Mutating a minibinder against an unannotated Actinomycetes protein

The target was an unannotated protein from Actinomycetes: MRRAIQVKATIVSEDFTEQGLRETLNYGHTLGHAIEHAERYRWRHGVAIGIGMMFAAELSRLVRSLSDSDVERHRLILGERLGLPLEYPAGRWETLRATMQRDKKARGTALRFVLLDGIARPTVTTVGDDSLLFAAYQEIAG

The starting minibinder was: QGNLSPEEAIILFMAISMVLPEADEEFNRLIEGAKSPEELMEVIMRVAYKYEPEFIRELRENQ

Predicted structure:
Amino acid sequence: MRRAIQVKATIVSEDFTEQGLRETLNYGHTLGHAIEHAERYRWRHGVAIGIGMMFAAELSRLVRSLSDSDVERHRLILGERLGLPLEYPAGRWETLRATMQRDKKARGTALRFVLLDGIARPTVTTVGDDSLLFAAYQEIAG
Amino acid sequence: QGNLSPEEAIILFMAISMVLPEADEEFNRLIEGAKSPEELMEVIMRVAYKYEPEFIRELRENQ
């Protein structure tokens, strides 16, 4: 029974299908899964989550209300404390974009992400503007 | 260890719980007893700190 934490409680209280609910609980997984595919699953499971969460944080800053300081908090925890890689090569965007699109055929053409209005306030967001997606990717491109 | 802000603890918790099913399962058990925002944050911090060593160990076993 998932109750009481605002992040989890907000997600559970929404009227989503089982598939939609699972997507809501996967902050960082949309891009992270595409990276795992691009690396041919040679990376340990979970290694790509740091990159995926950083991308979602940058996208949240662009299309939601996540603050610059909260984006920096991601870098401190994911990179400094946990030691996760937080960047991915700039030239891989088109491949990752295509992989993410292929993984969502049950949801139509626009990509959906778990994004943040604040660290404890997740919202499933459809982002149809590829220029915003690319802009967020450039913030984590190395 | 270290003094995490509430936001930092949530980020740590999210990363850990998304990768380690046992951390998510323990969170779900503990949260049933939390009645206030303060108790909720305590559960988040407890789970995050408890499972952080296992998270780091899992990442390093493939290096």

All structures and binding outcomes here were predicted by computation, not measured.

Trial 1. E8K+A15K+L59G changed two of the binder's helices. On helix 1, E8 had rested against target R73 and I77, and A15 against target M53; on helix 3, L59 had touched target V47 and L84. The mutations were predicted to destabilize the complex severely, and the starting design remained the running best. No reliable bound structure emerged. Plausibly, one lysine was repelled by target R73 and the other brought charge into a nonpolar spot, while glycine gave up leucine's packing.

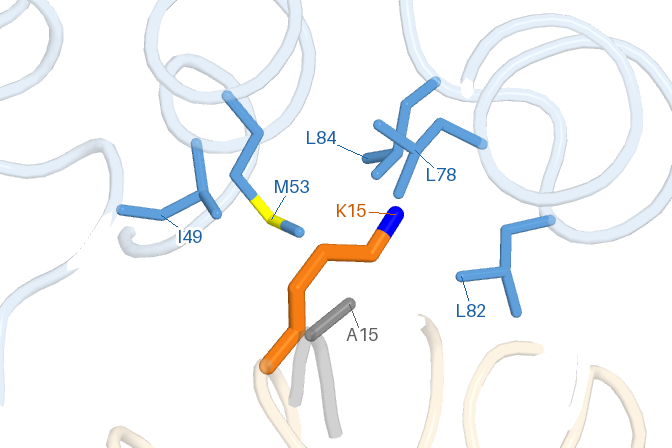
A15K overlaid on the earlier pose near target M53, L78 and L82, with the old side chain gray, the new one orange and target residues blue. Throughout, dashed lines are the polar contacts of just the one model drawn; the text counts only contacts that most of the models share.

Trial 2. The binder was altered by E7F+E8R, replacing helix 1 glutamates that both lay against target R73, with E7 also reaching target I119 and E8 target I77. Its predicted grip was thereby greatly loosened. The variant could not be placed with confidence, but removing two negative charges and adding a positive one beside an arginine may have spoiled the electrostatic match.

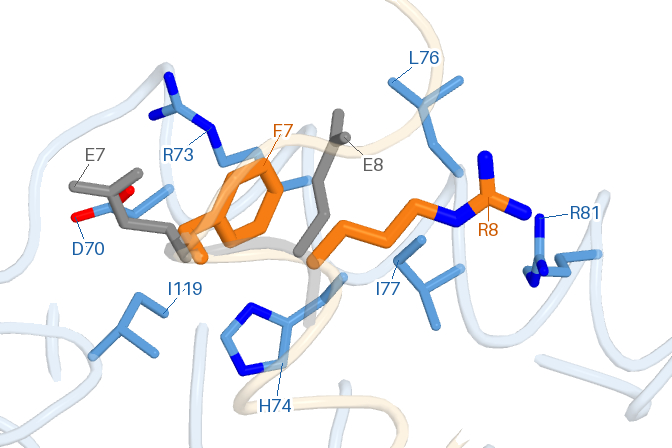
E7F+E8R overlaid on the earlier pose, with target R73, I77 and I119.

Trial 3. E8L+I31V replaced binder E8, next to target R73 and I77, and shortened I31, a helix 2 residue with no lasting target contact. Introduced into the running best, the pair produced a large loss in predicted binding and left the binding geometry uncertain. Leucine is uncharged, so losing the glutamate may be costly even without added repulsion, although I31V could have contributed.

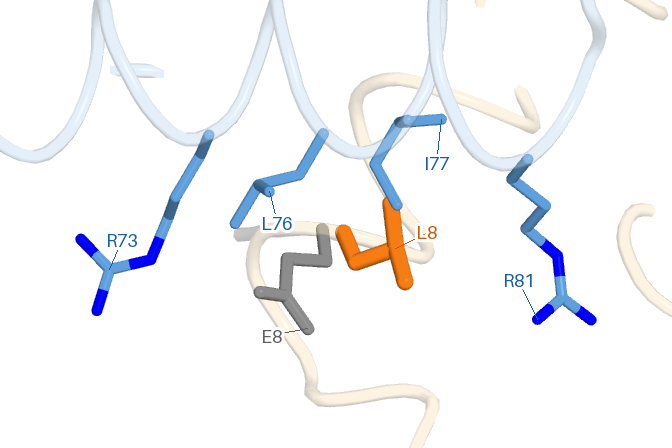
E8L overlaid on the earlier pose, with target R73, I77 and R81.

Trial 4. F27Q+N62W changed binder F27, on helix 2 and without a regular target partner, and N62, which met target R44 from helix 3. In this variant, predicted recognition of the target was far poorer. There were no trustworthy contacts to explain why. Glutamine may have weakened the binder's own hydrophobic packing, or tryptophan may have been too bulky.

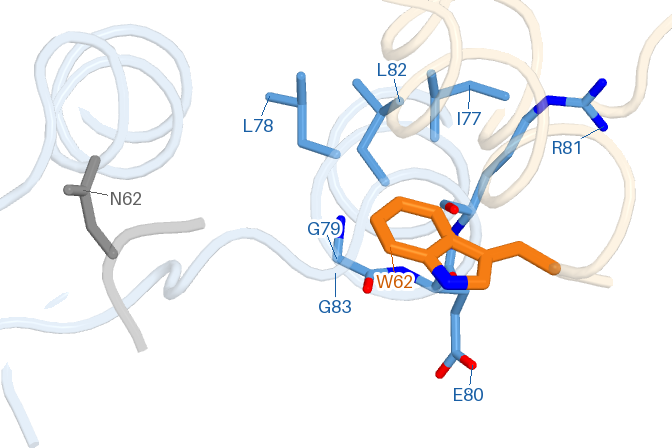
N62W overlaid on the earlier pose, with target residues I77 through G83.

Trial 5. E7M+A15L+M18V ran along binder helix 1, where E7 had touched target R73 and I119, A15 target M53, and M18 target Y27 and H29. The binder ended up binding much worse in the prediction, with no dependable placement. Valine branches close to the backbone and suits helices less well than methionine, but any of the three mutations could have been responsible.

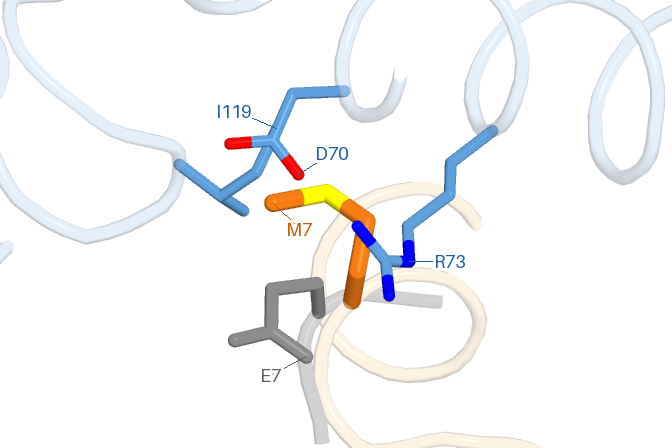
E7M overlaid on the earlier pose, with target D70, R73 and I119.

Trial 6. E7F+E52R removed binder E7, beside target R73 and I119, and reversed the charge of E52, which formed a salt bridge from helix 3 to target R81. In short, the prediction was much worse binding. The modelled complex was too uncertain to inspect, but turning an attractive charge pair into two neighboring arginines was a likely cost, in addition to any from losing E7.

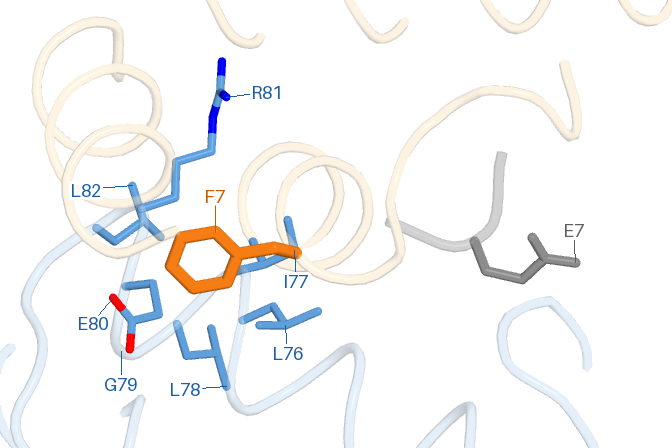
E7F overlaid on the earlier pose, with target residues L76 through L82.

Trial 7. E7W+F27I put a large ring where binder E7 had met target R73 and I119, and took the ring from binder F27, which had no persistent target contact. The computed outcome was a strongly destabilized complex with no clear arrangement. Every hydrophobic replacement of E7 had now accompanied a loss, suggesting that an acid suited this position, though none had been tested alone.

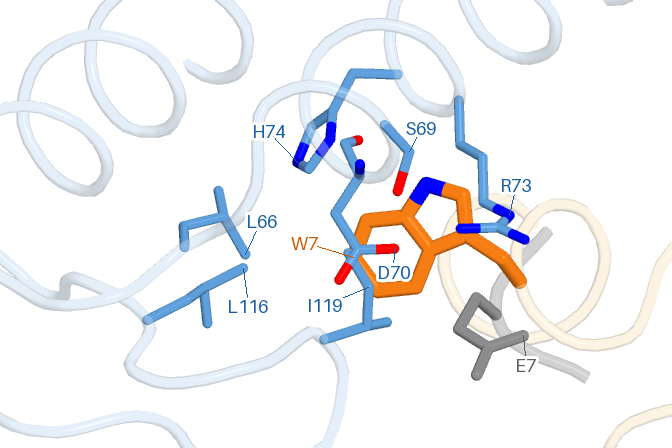
E7W overlaid on the earlier pose, with target D70, R73 and I119.

Trial 8. The binder was altered by I11L+D24P. On helix 1, I11 had nestled among target R73, H74, I77, L78 and I119, whereas D24 on helix 2 had no consistent partner. The modelled grip was loosened drastically, and no convincing bound structure remained. Leucine differs from isoleucine only in branching, so the site may be selective about shape; equally, proline, which lacks a backbone NH, may have disturbed helix 2.

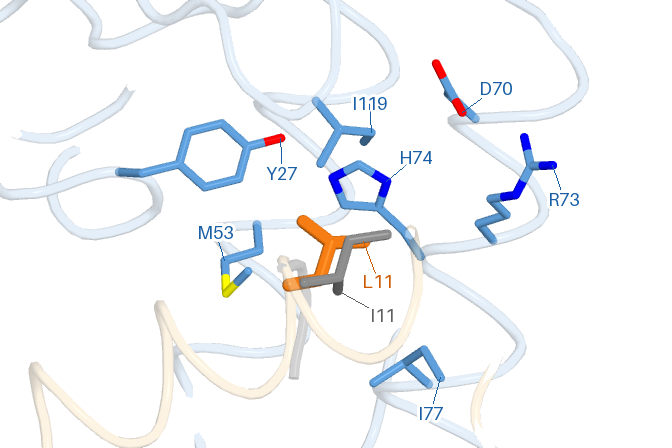
I11L overlaid on the earlier pose, with target R73, H74, I77 and I119.

Trial 9. I10E+M18Q made two helix 1 positions polar: binder I10 had leaned on target I119, and M18 on target Y27 and H29. Introduced into the running best, the pair produced a gain in predicted binding and was carried forward. Binder E10 still touched target I119. Binder Q18 lay against target L25, hydrogen-bonded to the backbone of target Y27 and made a backbone hydrogen bond with target H45. Elsewhere, binder I31 picked up target K8, and binder M14 lost target M53. Glutamine's amide can both donate and accept hydrogen bonds, which may have anchored the helix more precisely, but the two mutations were not separated.

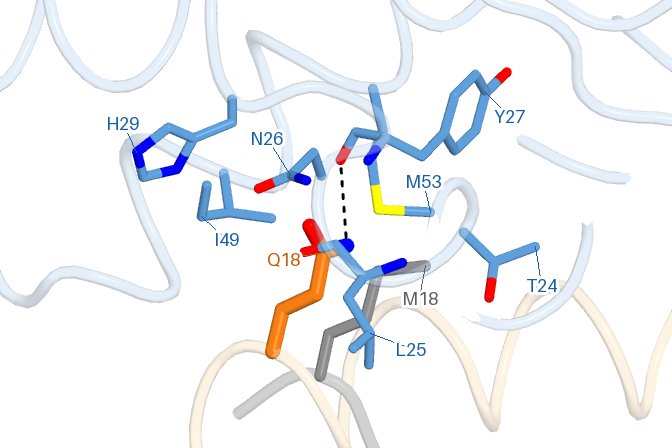
M18Q with target L25, Y27 and H29.

Trial 10. Q18Y+S36Y replaced the new glutamine, which engaged target L25, Y27 and H45, and binder S36, a loop residue that only grazed target I11. Predicted recognition was far poorer in this variant, so the I10E+M18Q design stayed the running best. Its new contacts could not be established. A rigid tyrosine ring probably could not reproduce the amide's hydrogen bonding, although S36Y may also have mattered.

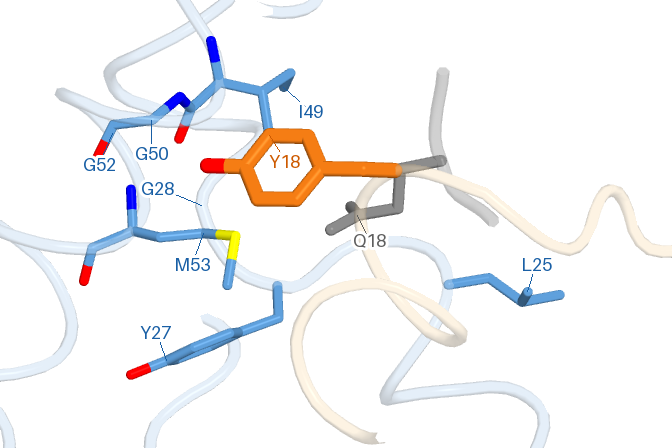
Q18Y overlaid on the earlier pose, with target L25, Y27 and I49.

Trial 11. Q1Y+E7R+L59G changed binder Q1, which brushed target R81, E7, which touched target I119, and L59, which touched target L84. The binder ended up with much worse predicted binding. Neither Y1 nor G59 kept a stable hold on the target. Binder R7 retained target I119 and formed a salt bridge with target D70, but also sat against the positive target R73. Binder E10 and I44 gained contact with target F16. Repulsion and the missing leucine may have outweighed these additions: a new salt bridge has to be judged with its surroundings.

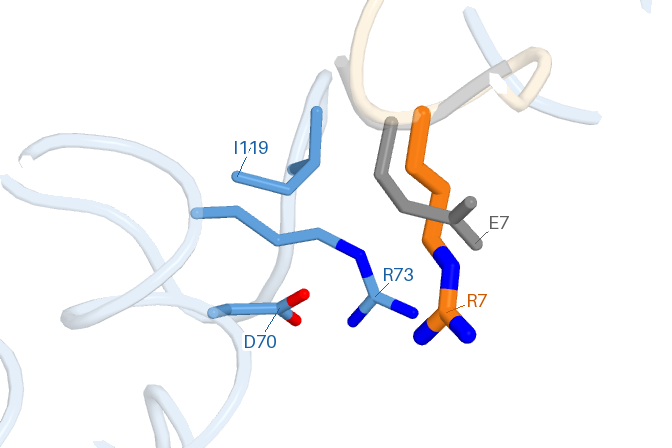
E7R with target D70, R73 and I119.

Trial 12. E58L+L59M changed neighbors on binder helix 3, where E58 had skimmed target R44 and L59 had rested on target L84. The short version was no real change in predicted binding, and the pair was not kept. Binder L58 lay along target R44, while M59 reached target R44, G46 and L84. Flexible methionine apparently stood in for leucine, but the wider contact brought no evident advantage.

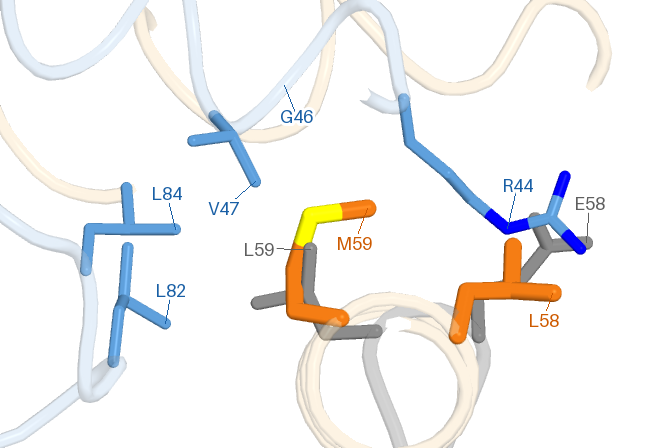
E58L+L59M with target R44, G46 and L84.

Trial 13. L12F+F55W+L59R altered a hydrophobic group on the binder: L12 had contacted target I77 and L82, F55 target L82 and L84, and L59 target L84. The predicted outcome was a heavily destabilized complex whose structure was unreliable. The larger rings may have crowded this nonpolar patch, and arginine would have brought an unsuitable charge to it.

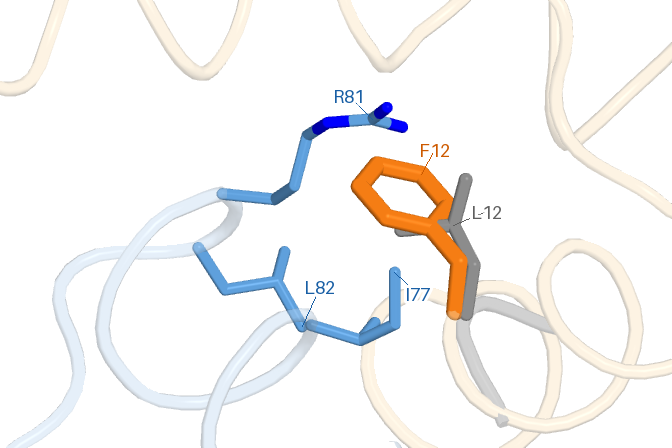
L12F with target I77, R81 and L82.

Trial 14. The binder was altered by L4N+I11Q+L59I. Its loop residue L4 had touched target R81, I11 had sat among target R73, H74, I77, L78 and I119, and L59 had met target L84. Its computed grip was thereby much weakened, with no credible docking. Burying an amide without hydrogen-bond partners is costly, which made I11Q a reasonable suspect, though not the only one.

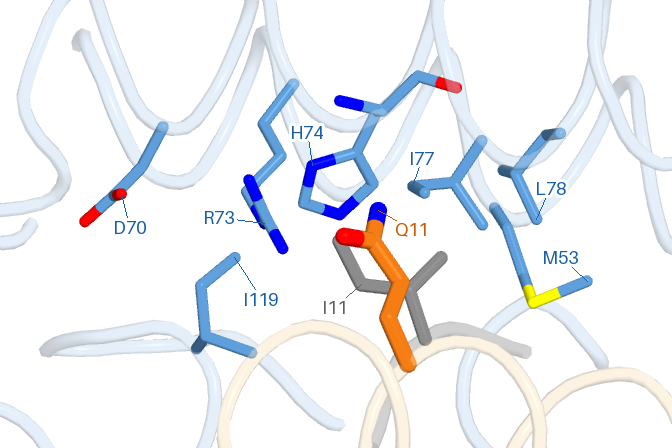
I11Q with target H74, I77, L78 and I119.

Trial 15. M14S+N28F shrank binder M14, which lay against target Y27, and enlarged N28, which met target A4 from helix 2. In the running best, these mutations produced a steep loss in predicted binding, and the binder's position became unclear. Serine was probably too short to replace methionine against the tyrosine, and phenylalanine may not have fitted where asparagine had.

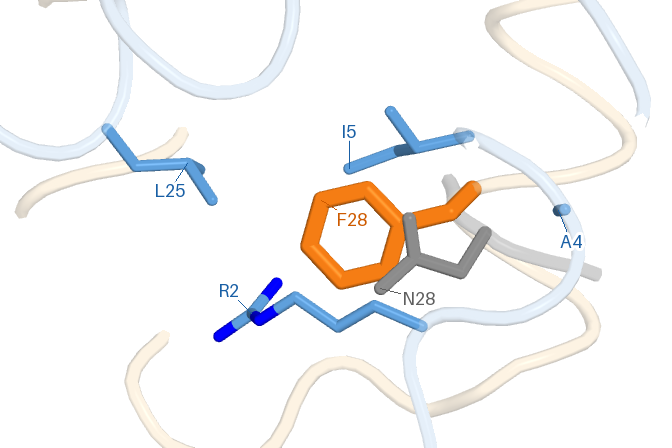
N28F overlaid on the earlier pose, with target R2, A4, I5 and L25.

Trial 16. I11F+I31L+E58A changed binder I11, surrounded by target R73, H74, I77, L78 and I119; I31, against target A4 and K8; and E58, in marginal contact with target R44. Modelled recognition was much poorer, and the binder shifted on the target. Binder F11 traded target R73 for Y27 while keeping its other neighbors, L31 and A58 held no lasting contacts, and E10 lost target I119. The ring may have pushed helix 1 out of place, consistent with a site that prefers isoleucine's particular shape, though the other mutations could have played a part.

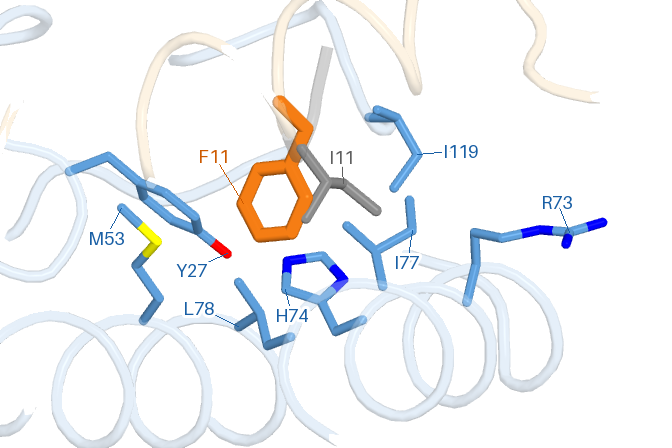
I11F with target Y27, H74, I77 and I119.

Trial 17. Q1M+V19I+E52P replaced binder Q1, lightly touching target R81; V19, set against target G46; and E52, salt-bridged to target R81. The binder was predicted to end up binding far worse, without a well-defined complex. As with E52R, the acid needed for the salt bridge was gone, a possible shared cause. Proline may also have distorted helix 3, and isoleucine may have been cramped against the glycine.

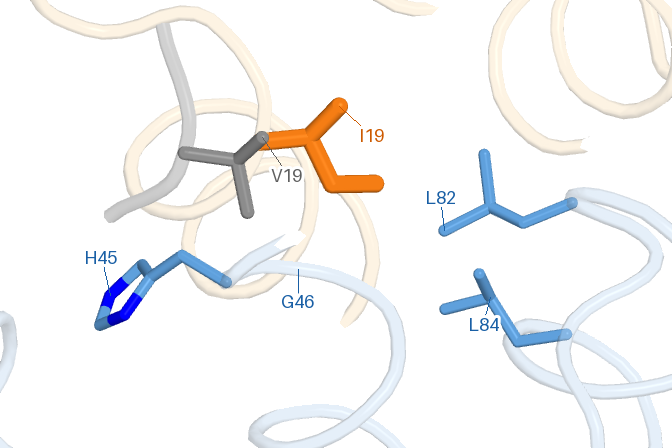
V19I with target H45, G46, L82 and L84.

Trial 18. A15F+S17K+I31K changed binder A15, which touched target M53; S17, a helix 1 residue with no regular target contact; and I31, beside target A4 and K8. In short, better binding was predicted, and the variant became the running best. Binder F15 reached target G46, I49, G50, M53, L78, L82 and L84, apparently filling a hydrophobic pocket. Binder K17 hydrogen-bonded to target T24 and the backbone of target L21 while lying against target L25, and binder K31 formed a salt bridge with target E18. Binder E10 and F13 gained target F16, F13 also gained target L21, and I11 lost target L78. Each mutation added plausible interactions, so none could take sole credit. Since A15L had been part of a losing variant, either ring shape mattered or leucine's companion mutations had masked a benefit.

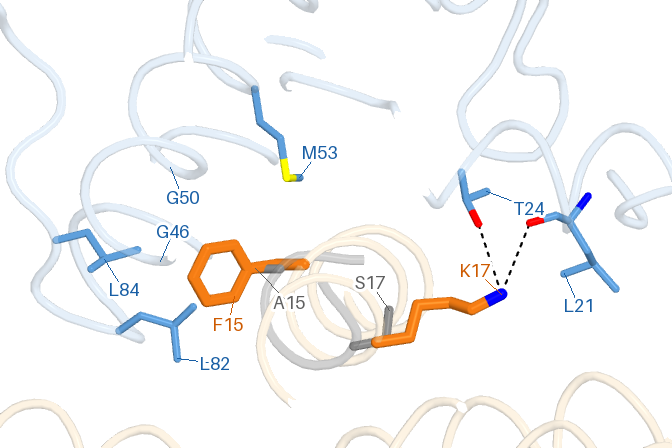
A15F+S17K with target L21, T24, M53, L82 and L84.

Trial 19. E8K+L40F reversed the charge of binder E8, then resting on target I77, and enlarged L40, a helix 3 residue just within reach of target F16. The complex was predicted to be greatly destabilized, and the pair was dropped. No secure placement was available to show why. Every variant lacking E8 had fared badly, suggesting that its charge complemented nearby target R73 and R81, though L40F could also have disrupted packing.

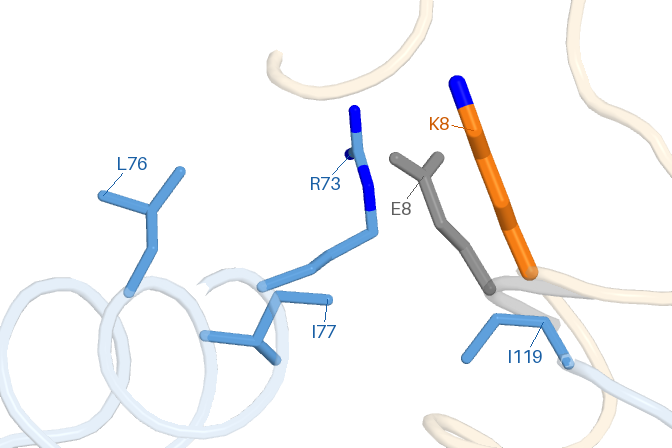
E8K with target R73, L76, I77 and I119.

The overall best design came from trial 18, carried I10E+A15F+S17K+M18Q+I31K, and was predicted to bind far better than the start, with a confidently modelled interface. Its sequence was: QGNLSPEEAEILFMFIKQVLPEADEEFNRLKEGAKSPEELMEVIMRVAYKYEPEFIRELRENQ

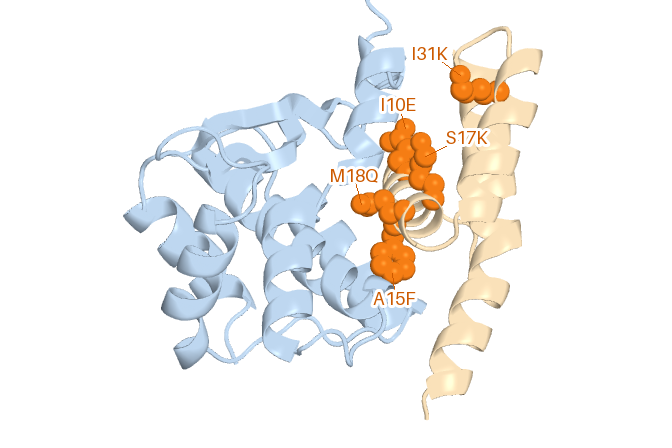
The whole final complex, with the target pale blue, the binder pale orange and side chains that differ from the start as orange spheres.

The predictions favored a binder whose first helix carried most of the interface with well-fitted nonpolar side chains: I11 among target R73, H74, I77 and I119, F15 in the pocket around target M53, and L12, M14 and V19 alongside. Around these, they favored polar residues with specific partners: binder K17 for target T24 and the L21 backbone, Q18 for the target Y27 backbone, and K31 for target E18. Binder E10 was accommodated beside target F16 and I119. Helix 3 supplied E52 for target R81, and F55 and L59 for target L84, with methionine tolerated at position 59.

The predictions disfavored variants that removed the binder's acids at 7, 8 or 52, replaced I11, shortened M14, put positive charge at 15 or 59, or placed proline or glycine in the helices. Because mutations always came in groups, these preferences were best supported where several different variants agreed, as at binder positions 7, 8 and 11.